Interviewer: A phenylalanine on a strand of the target sits at the heart of this site, beside a helix. The target is the hydrogenase maturation factor HypA from Clostridia, and the binder is a nanobody, numbered sequentially rather than by an antibody scheme.

Target: MHELAVTQSILKICIDEGEKYNVKRIKKLNIKVGELTDLVPSCISYYFKIVAKDTIAEEAEINIEKIKVAITCNKCGYKGELGENNYVCPKCKGNNYKIIKGREFYLDTMEVD

Starting binder: EVQLLESGGGEVQPGGSLRLSCAASGFSISIYGMSWYRQAPGKQREWVSTILVDGSTHYAESVKGRFTISRDNAKNTLYLQMSSLRAEDTAVYYCAKYRKYQLLLADNEEAMDYWGQGTLVTVKP

Computed backbone of the complex, before any changes:
């Protein structure tokens, strides 16, 4: 599903950057995943092992860290996290806010030989 | 050094078309997501469109069906084809680079680390 598609995108980045810098082996990938993405880290790891076979990323360790939801409240100006399973501004209890973190998904860093 | 240089802005009549270009240097647009933003006089800068690593494209509701984002990886250049232009599309248009290898849509300015200087699009009343 979309875990496979995003995993293939991770591999493309790895290969293109690795070839650009003449990298022989990728050791570790550090990935950030927003709480609001509904992506399953174990599925990404599983698919990566399959798609990375016979590439410079075949043996790479996959590290995935969550990004908490953060907002800017349009009513009271609160900036910060919502807290776990909370959908209202912690200060004014309103729902008129802009989400500024929590929807991202990116490859943060690569460790190479 | 990362640089983004927009071009292609100008005056058009309502219903007209323009194609904006953003020449990028210092990084590869094929592996960083790229976005267009715009800022009308007296308003906040707003997201217009994004193209991601896998080639998927995303659009603000106000421009869907009228604007097309694309890229030429060999020329390291991002494009925005604008058609059926309206007075409300009058703005300075900015090209922006995601700070990270972006894998899913993030339509907030905080996800960007480099911006072009902008190119003015004026749609006559």

How do they meet?

Designer: The binder's CDR3 pairs with that strand through backbone hydrogen bonds to target F105 and L107, while CDR1 and CDR2 rest on the helix. All structures and outcomes here are computed, with nothing measured experimentally. Each variant carries substitutions in the parent, meaning the best binder so far.

Interviewer: Is V53->L/L103->F favourable or unfavourable?

Designer: Unfavourable, by prediction. Binder V53 lies against target K12 and I13, and binder L103 nestles among target S9, I10, F105 and Y106. Larger side chains may crowd these places, but the variant has no reliable pose to confirm that.

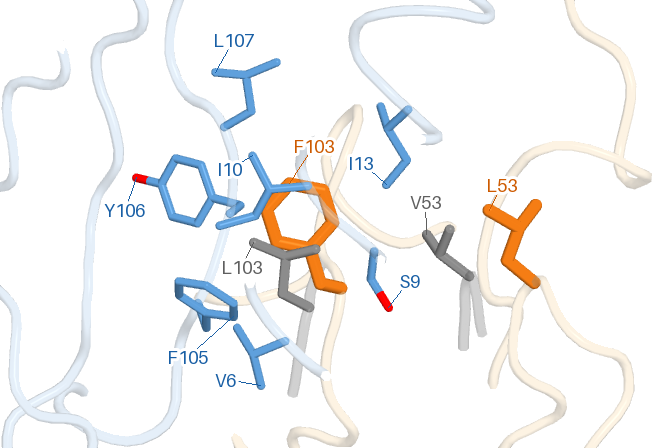
V53->L/L103->F is shown with old side chains in gray, new ones in orange, and target residues including I10, I13 and F105 in blue. Here and below, any dashes link polar atoms that lie close in one sampled model; some don't hold up in repeat predictions, and the text doesn't count them.

Interviewer: Is binding gained or reduced with S30->T/Y101->D?

Designer: Reduced, in the model. Binder S30 only grazes the helix, but binder Y101 covers target I13 and L107 and hydrogen-bonds to target E17. Aspartate might repel that glutamate, though its placement is uncertain.

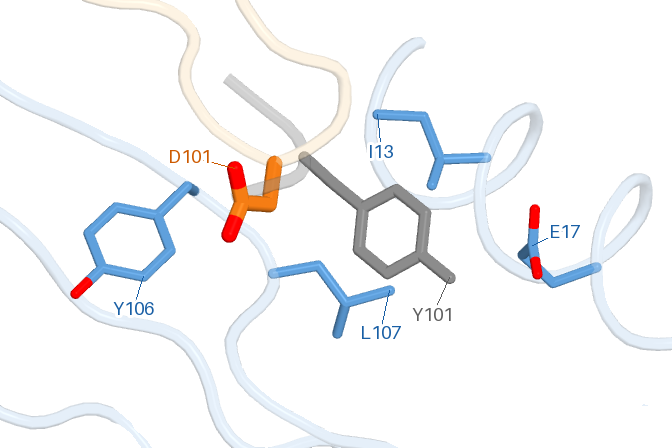
Y101->D appears with target I13, E17 and L107.

Interviewer: Does K100->R/L104->F bind more tightly than the parent?

Designer: No, predicted binding is weaker. Binder K100 forms a salt bridge with target D108, and binder L104 meets target T37, L39 and F105. The substitutions preserve charge and hydrophobicity, so shape may be the trouble, but the new contacts are unresolved.

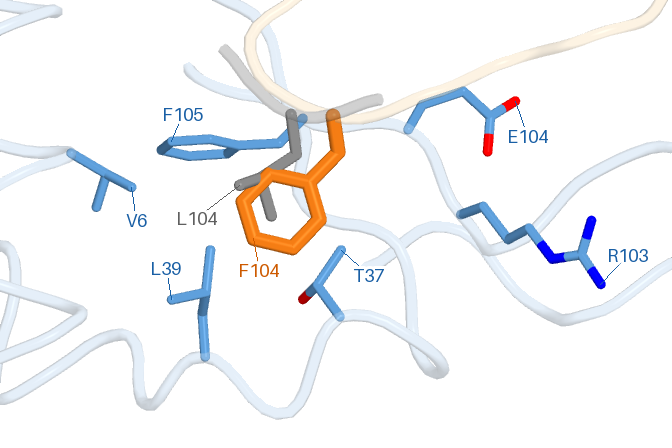
L104->F appears with target T37, L39 and F105.

Interviewer: Would you expect I31->V/Y101->A to loosen the hold?

Designer: Yes, it is expected to loosen. Binder I31 and Y101 both lean on target I13 and E17. Trimming them plausibly leaves the helix less covered, although the variant cannot be placed with confidence.

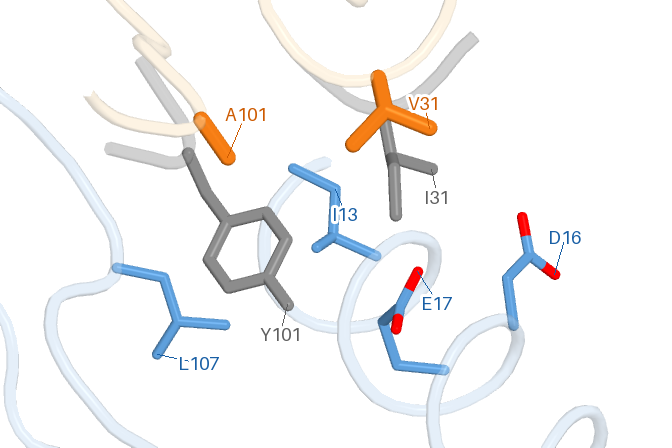
I31->V/Y101->A is drawn with target I13, D16, E17 and L107.

Interviewer: I need a binder at least as good as the parent. Does Y101->F/Q102->W clear that bar?

Designer: No, it is predicted to fall short. Phenylalanine lacks tyrosine's hydroxyl for bonding to target E17, and tryptophan adds bulk where binder Q102 skims the target strand. Without a dependable pose, either could be responsible.

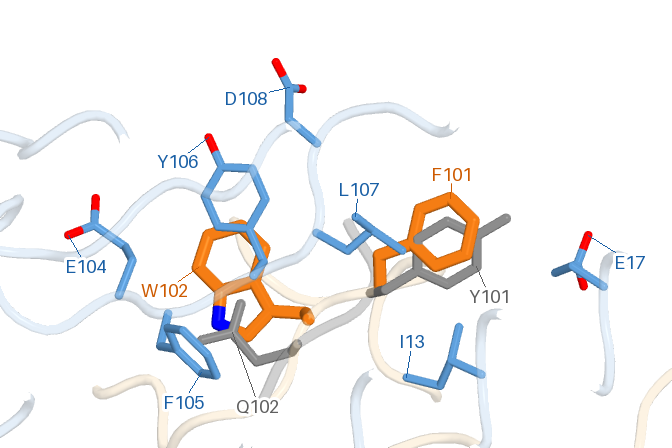
Y101->F/Q102->W is drawn with target E17, E104, F105 and Y106.

Interviewer: Is S30->R/V53->W favourable?

Designer: It is computed to be unfavourable. Both binder positions lie near target K12, where arginine could meet repulsion and tryptophan may be too large. That is inference, since the new arrangement is unclear.

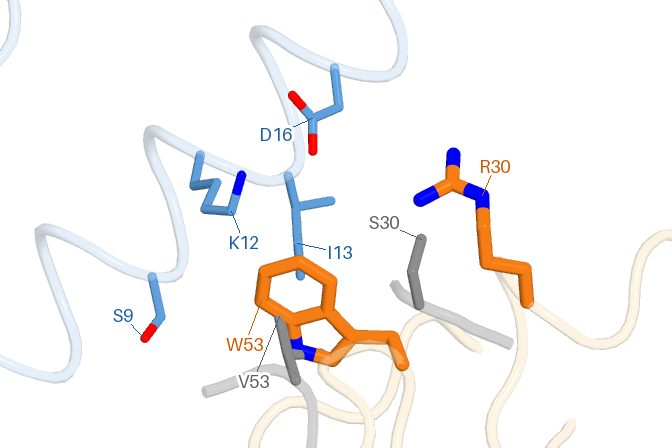
S30->R/V53->W is shown with target S9, K12, I13 and D16.

Interviewer: Does K100->R/M112->I gain or lose binding?

Designer: It loses predicted binding. Binder M112 has no lasting target contact, and arginine could in principle keep lysine's bridge to target D108. The pose is uncertain, and the contacts don't explain the loss.

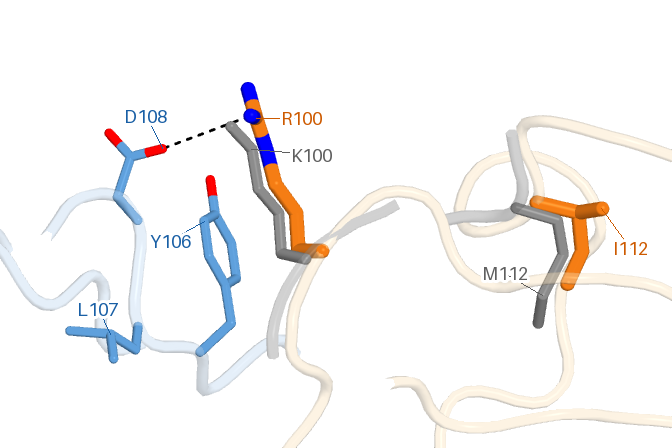
K100->R/M112->I is shown with target Y106, L107 and D108.

Interviewer: Does K100->G/A106->V bind more tightly than the parent?

Designer: Yes, it is modelled as tighter and becomes the parent. Glycine gives up the bridge to target D108, but binder R99 and Q102 now settle against target Y106. Binder V106 reaches target R103, whereas alanine has no steady partner. Glycine may let the loop reseat while valine adds nonpolar surface, but their contributions aren't separated.

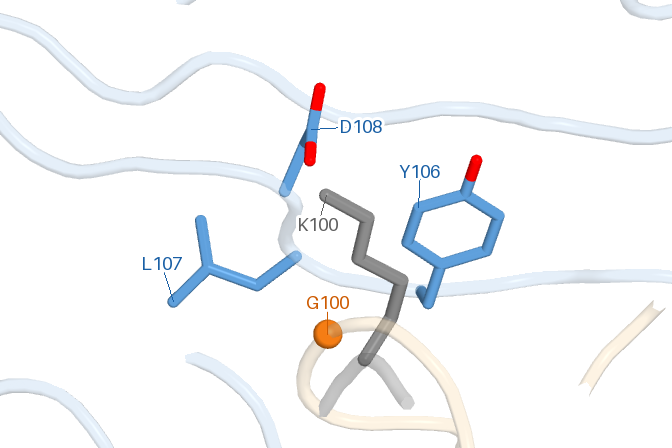
K100->G appears with target Y106, L107 and D108.

Interviewer: Would S28->G/Y101->F loosen the hold?

Designer: Yes, greatly, the prediction says. Binder S28 only brushes target K20, though glycine could make CDR1 floppier. Phenylalanine again cannot supply the side-chain hydrogen bond to target E17. No trustworthy structure distinguishes these explanations.

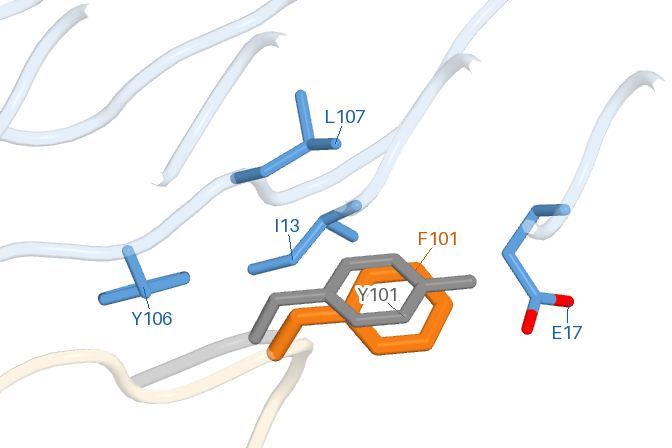
Y101->F appears with target I13, E17 and L107.

Interviewer: Is Q102->V/L103->S at least as good as the parent?

Designer: No, it falls far short in the prediction. In the parent, binder Q102 hydrogen-bonds to the backbone of target F105, and binder L103 fits against target S9, I10 and F105. Valine has no polar side chain and serine offers little hydrophobic surface, which may explain why no clear pose emerges.

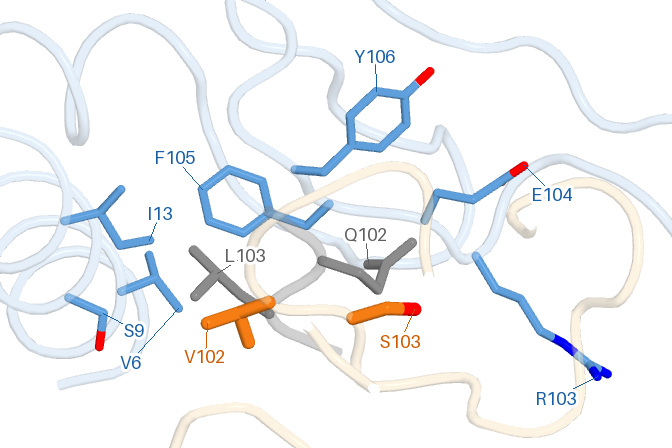
Q102->V/L103->S is laid onto the parent's pose, with target S9, E104, F105 and Y106.

Interviewer: Favourable or unfavourable for Y101->V/L104->F?

Designer: Strongly unfavourable, as computed. Valine cannot reproduce tyrosine's reach toward target E17, and a rigid ring may fit poorly where binder L104 meets target T37 and F105. Where the variant sits remains in doubt.

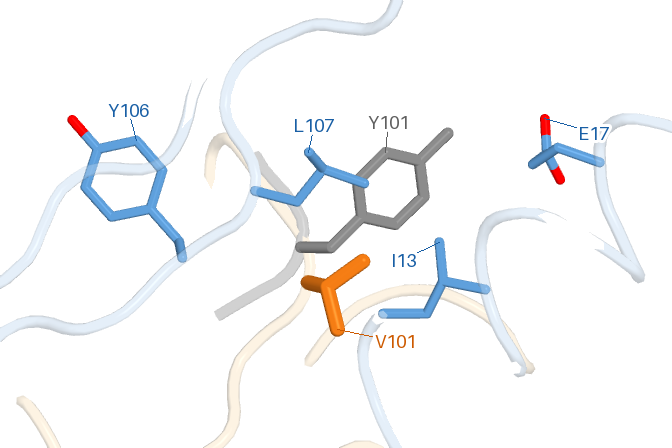
Y101->V is laid onto the parent's pose, with target I13, E17 and L107.

Interviewer: Is binding gained or reduced with L104->G/V106->T?

Designer: Predicted binding is sharply reduced. Glycine removes the side chain lying on target T37 and F105, while threonine puts a hydroxyl where valine meets target R103. Lost hydrophobic contact is a reasonable guess, with no firm pose to check it against.

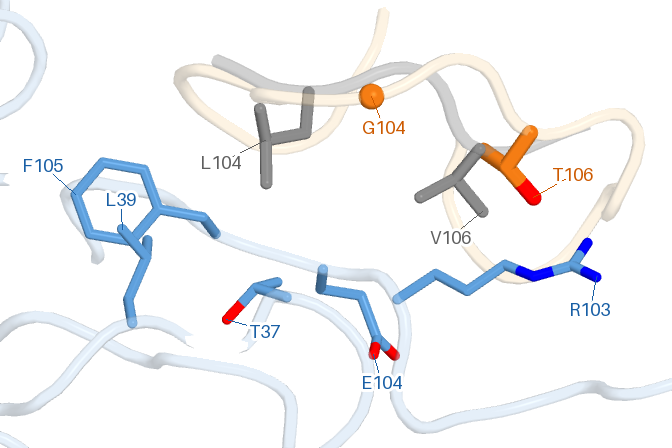
L104->G/V106->T is drawn with target T37, R103 and F105.

Interviewer: Does Y101->L/E110->G bind more tightly?

Designer: No, modelled binding is far weaker. Leucine lacks tyrosine's ring and hydroxyl. Binder E110, in the parent, forms a salt bridge with target K79 and rests on target I100, so glycine may release a separate foothold. The variant's own contacts are undetermined.

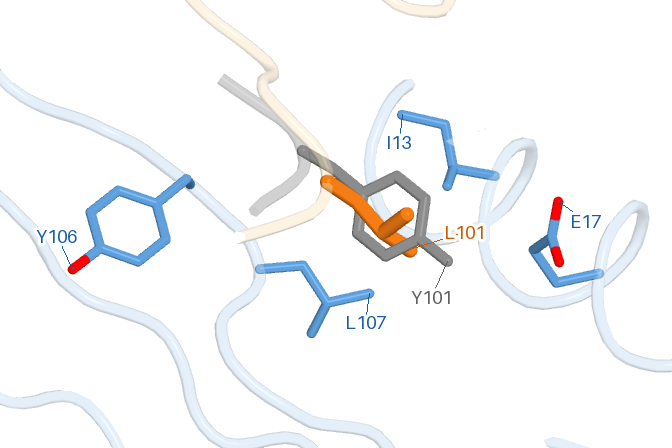
Y101->L is drawn with target I13, E17 and L107.

Interviewer: Would you expect I31->D/G100->R to loosen the hold?

Designer: Yes, a large loosening is expected. Binder I31 lies against target E17, with target D16 next door, so aspartate would face an acidic patch. Arginine might also disturb CDR3, and the pose is too uncertain to apportion blame.

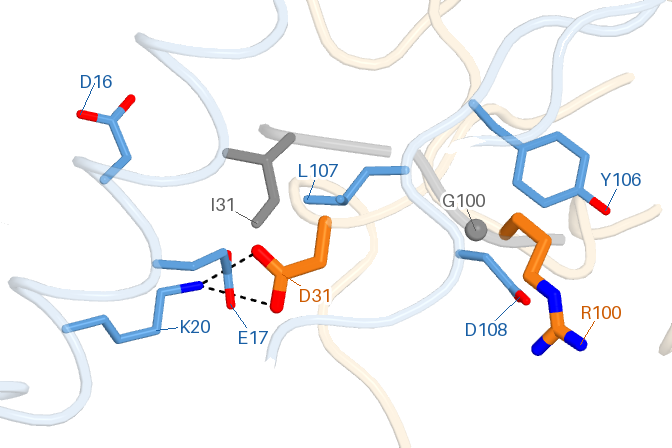
I31->D/G100->R is shown with target D16, E17, Y106 and D108.

Interviewer: Does Y101->S/D107->E clear the parent's bar?

Designer: Yes, it roughly matches it in the prediction, though the parent stays. Binder S101 keeps contact with target I13 and the backbone hydrogen bond to target L107, but loses the bond to target E17. Binder position 107 has no stable contact either way. So tyrosine is dispensable in this pairing, and the contacts don't explain why serine fares better than the other replacements.

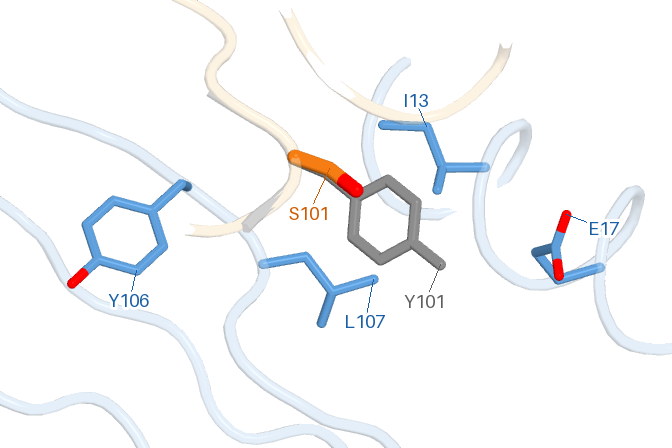
Y101->S is shown with target I13, E17 and L107.

Interviewer: Is Y32->R/V106->D favourable or unfavourable?

Designer: Favourable, by prediction, and both substitutions carry forward. Binder position 32 has no steady target contact before or after. Binder D106 trades the contact with target R103 for a place near the like-charged target E104, and binder Q102 loses its grip on the strand. Meanwhile, binder L103 regains target Y106, and binder N108 hydrogen-bonds to the backbone of target I99. Those gains may compensate, but the cause isn't evident.

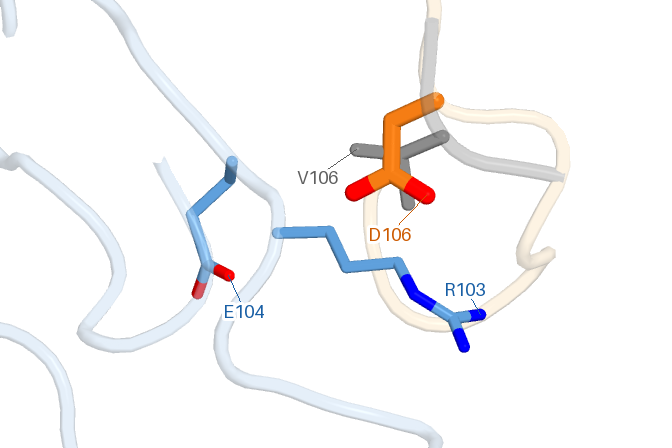
V106->D appears with target R103 and E104.

Interviewer: Is binding gained or reduced with D54->S/G100->R?

Designer: Gained, in the model, making this the parent. The backbone of binder S54 hydrogen-bonds to target S9, where aspartate has no regular contact. Binder R100 lies on target Y106 and restores the bridge to target D108, while binder R99 and N108 lose contacts. Binder I31 and V53 also engage more of the helix, so the benefit could come from either side of the site.

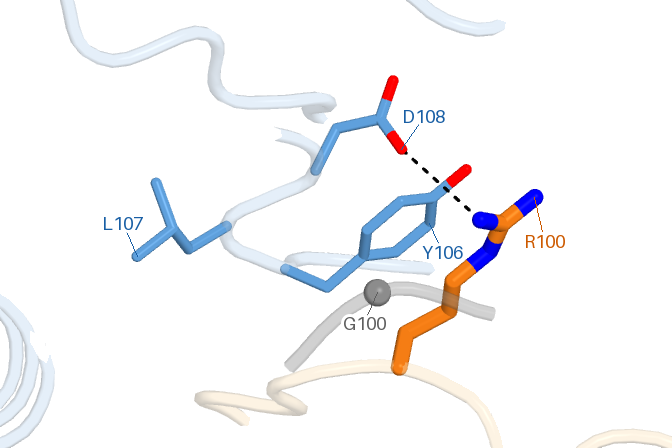
G100->R appears with target Y106, L107 and D108.

Interviewer: Does R100->G/D106->V bind more tightly than the parent?

Designer: Yes, it is predicted to, and it is kept. The pose shifts, the bridge to target D108 goes, and binder I31 gives up part of the helix. In exchange, binder V106 meets target R103 and E104, and binder R99 and Q102 return to target Y106. A closer fit along the strand seems to outweigh the salt bridge.

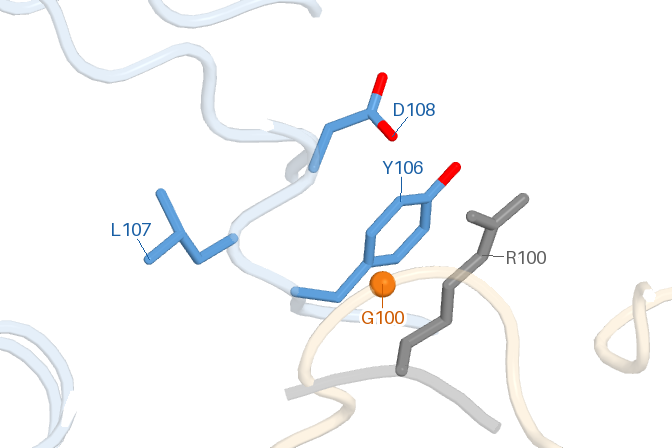
R100->G is drawn with target Y106, L107 and D108.

Interviewer: Which design comes out best overall?

Designer: That one, predicted to be far better than the start. Its net substitutions are Y32->R/D54->S/K100->G/A106->V.

Final binder: EVQLLESGGGEVQPGGSLRLSCAASGFSISIRGMSWYRQAPGKQREWVSTILVSGSTHYAESVKGRFTISRDNAKNTLYLQMSSLRAEDTAVYYCAKYRGYQLLLVDNEEAMDYWGQGTLVTVKP

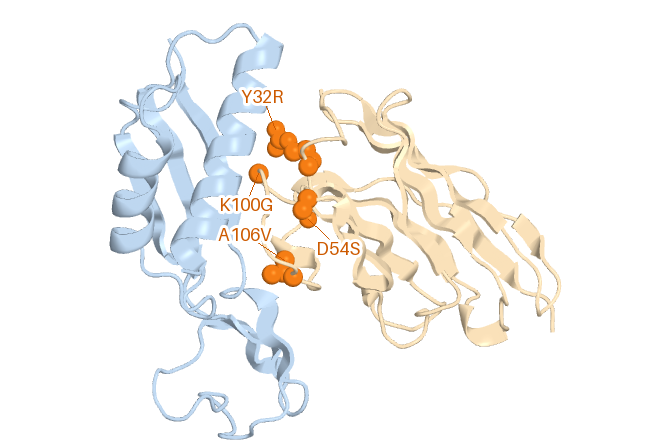
The whole final complex shows the target in pale blue and the binder in pale orange, with side chains that differ from the start as orange spheres.

Interviewer: What does this target want from a binder?

Designer: The predictions favour a CDR3 that pairs with the strand, with backbone hydrogen bonds from binder positions 101 and 103 to target L107 and F105. They favour leucines at binder 103 and 104, around target F105, as variants with bulkier or much smaller residues there fare worse. Binder Y101 spans target I13, E17 and L107 and is the safest choice, although one serine variant holds level.

They also favour glycine at binder 100 together with valine at binder 106, a pair that improves two different parents and brings binder R99 and Q102 onto target Y106. A salt bridge to target D108 appears optional. Binder R32 and S54 help as a pair, though the final contacts don't show why.

Elsewhere, the predictions support keeping the modest hydrophobic side chains of binder I31 and V53 on the helix, and binder E110 beside target I100. They argue against an acid at binder 31, extra bulk at binder 53, and tryptophan or valine at binder 102. Every substitution comes with a partner, so these single-position preferences remain inferences.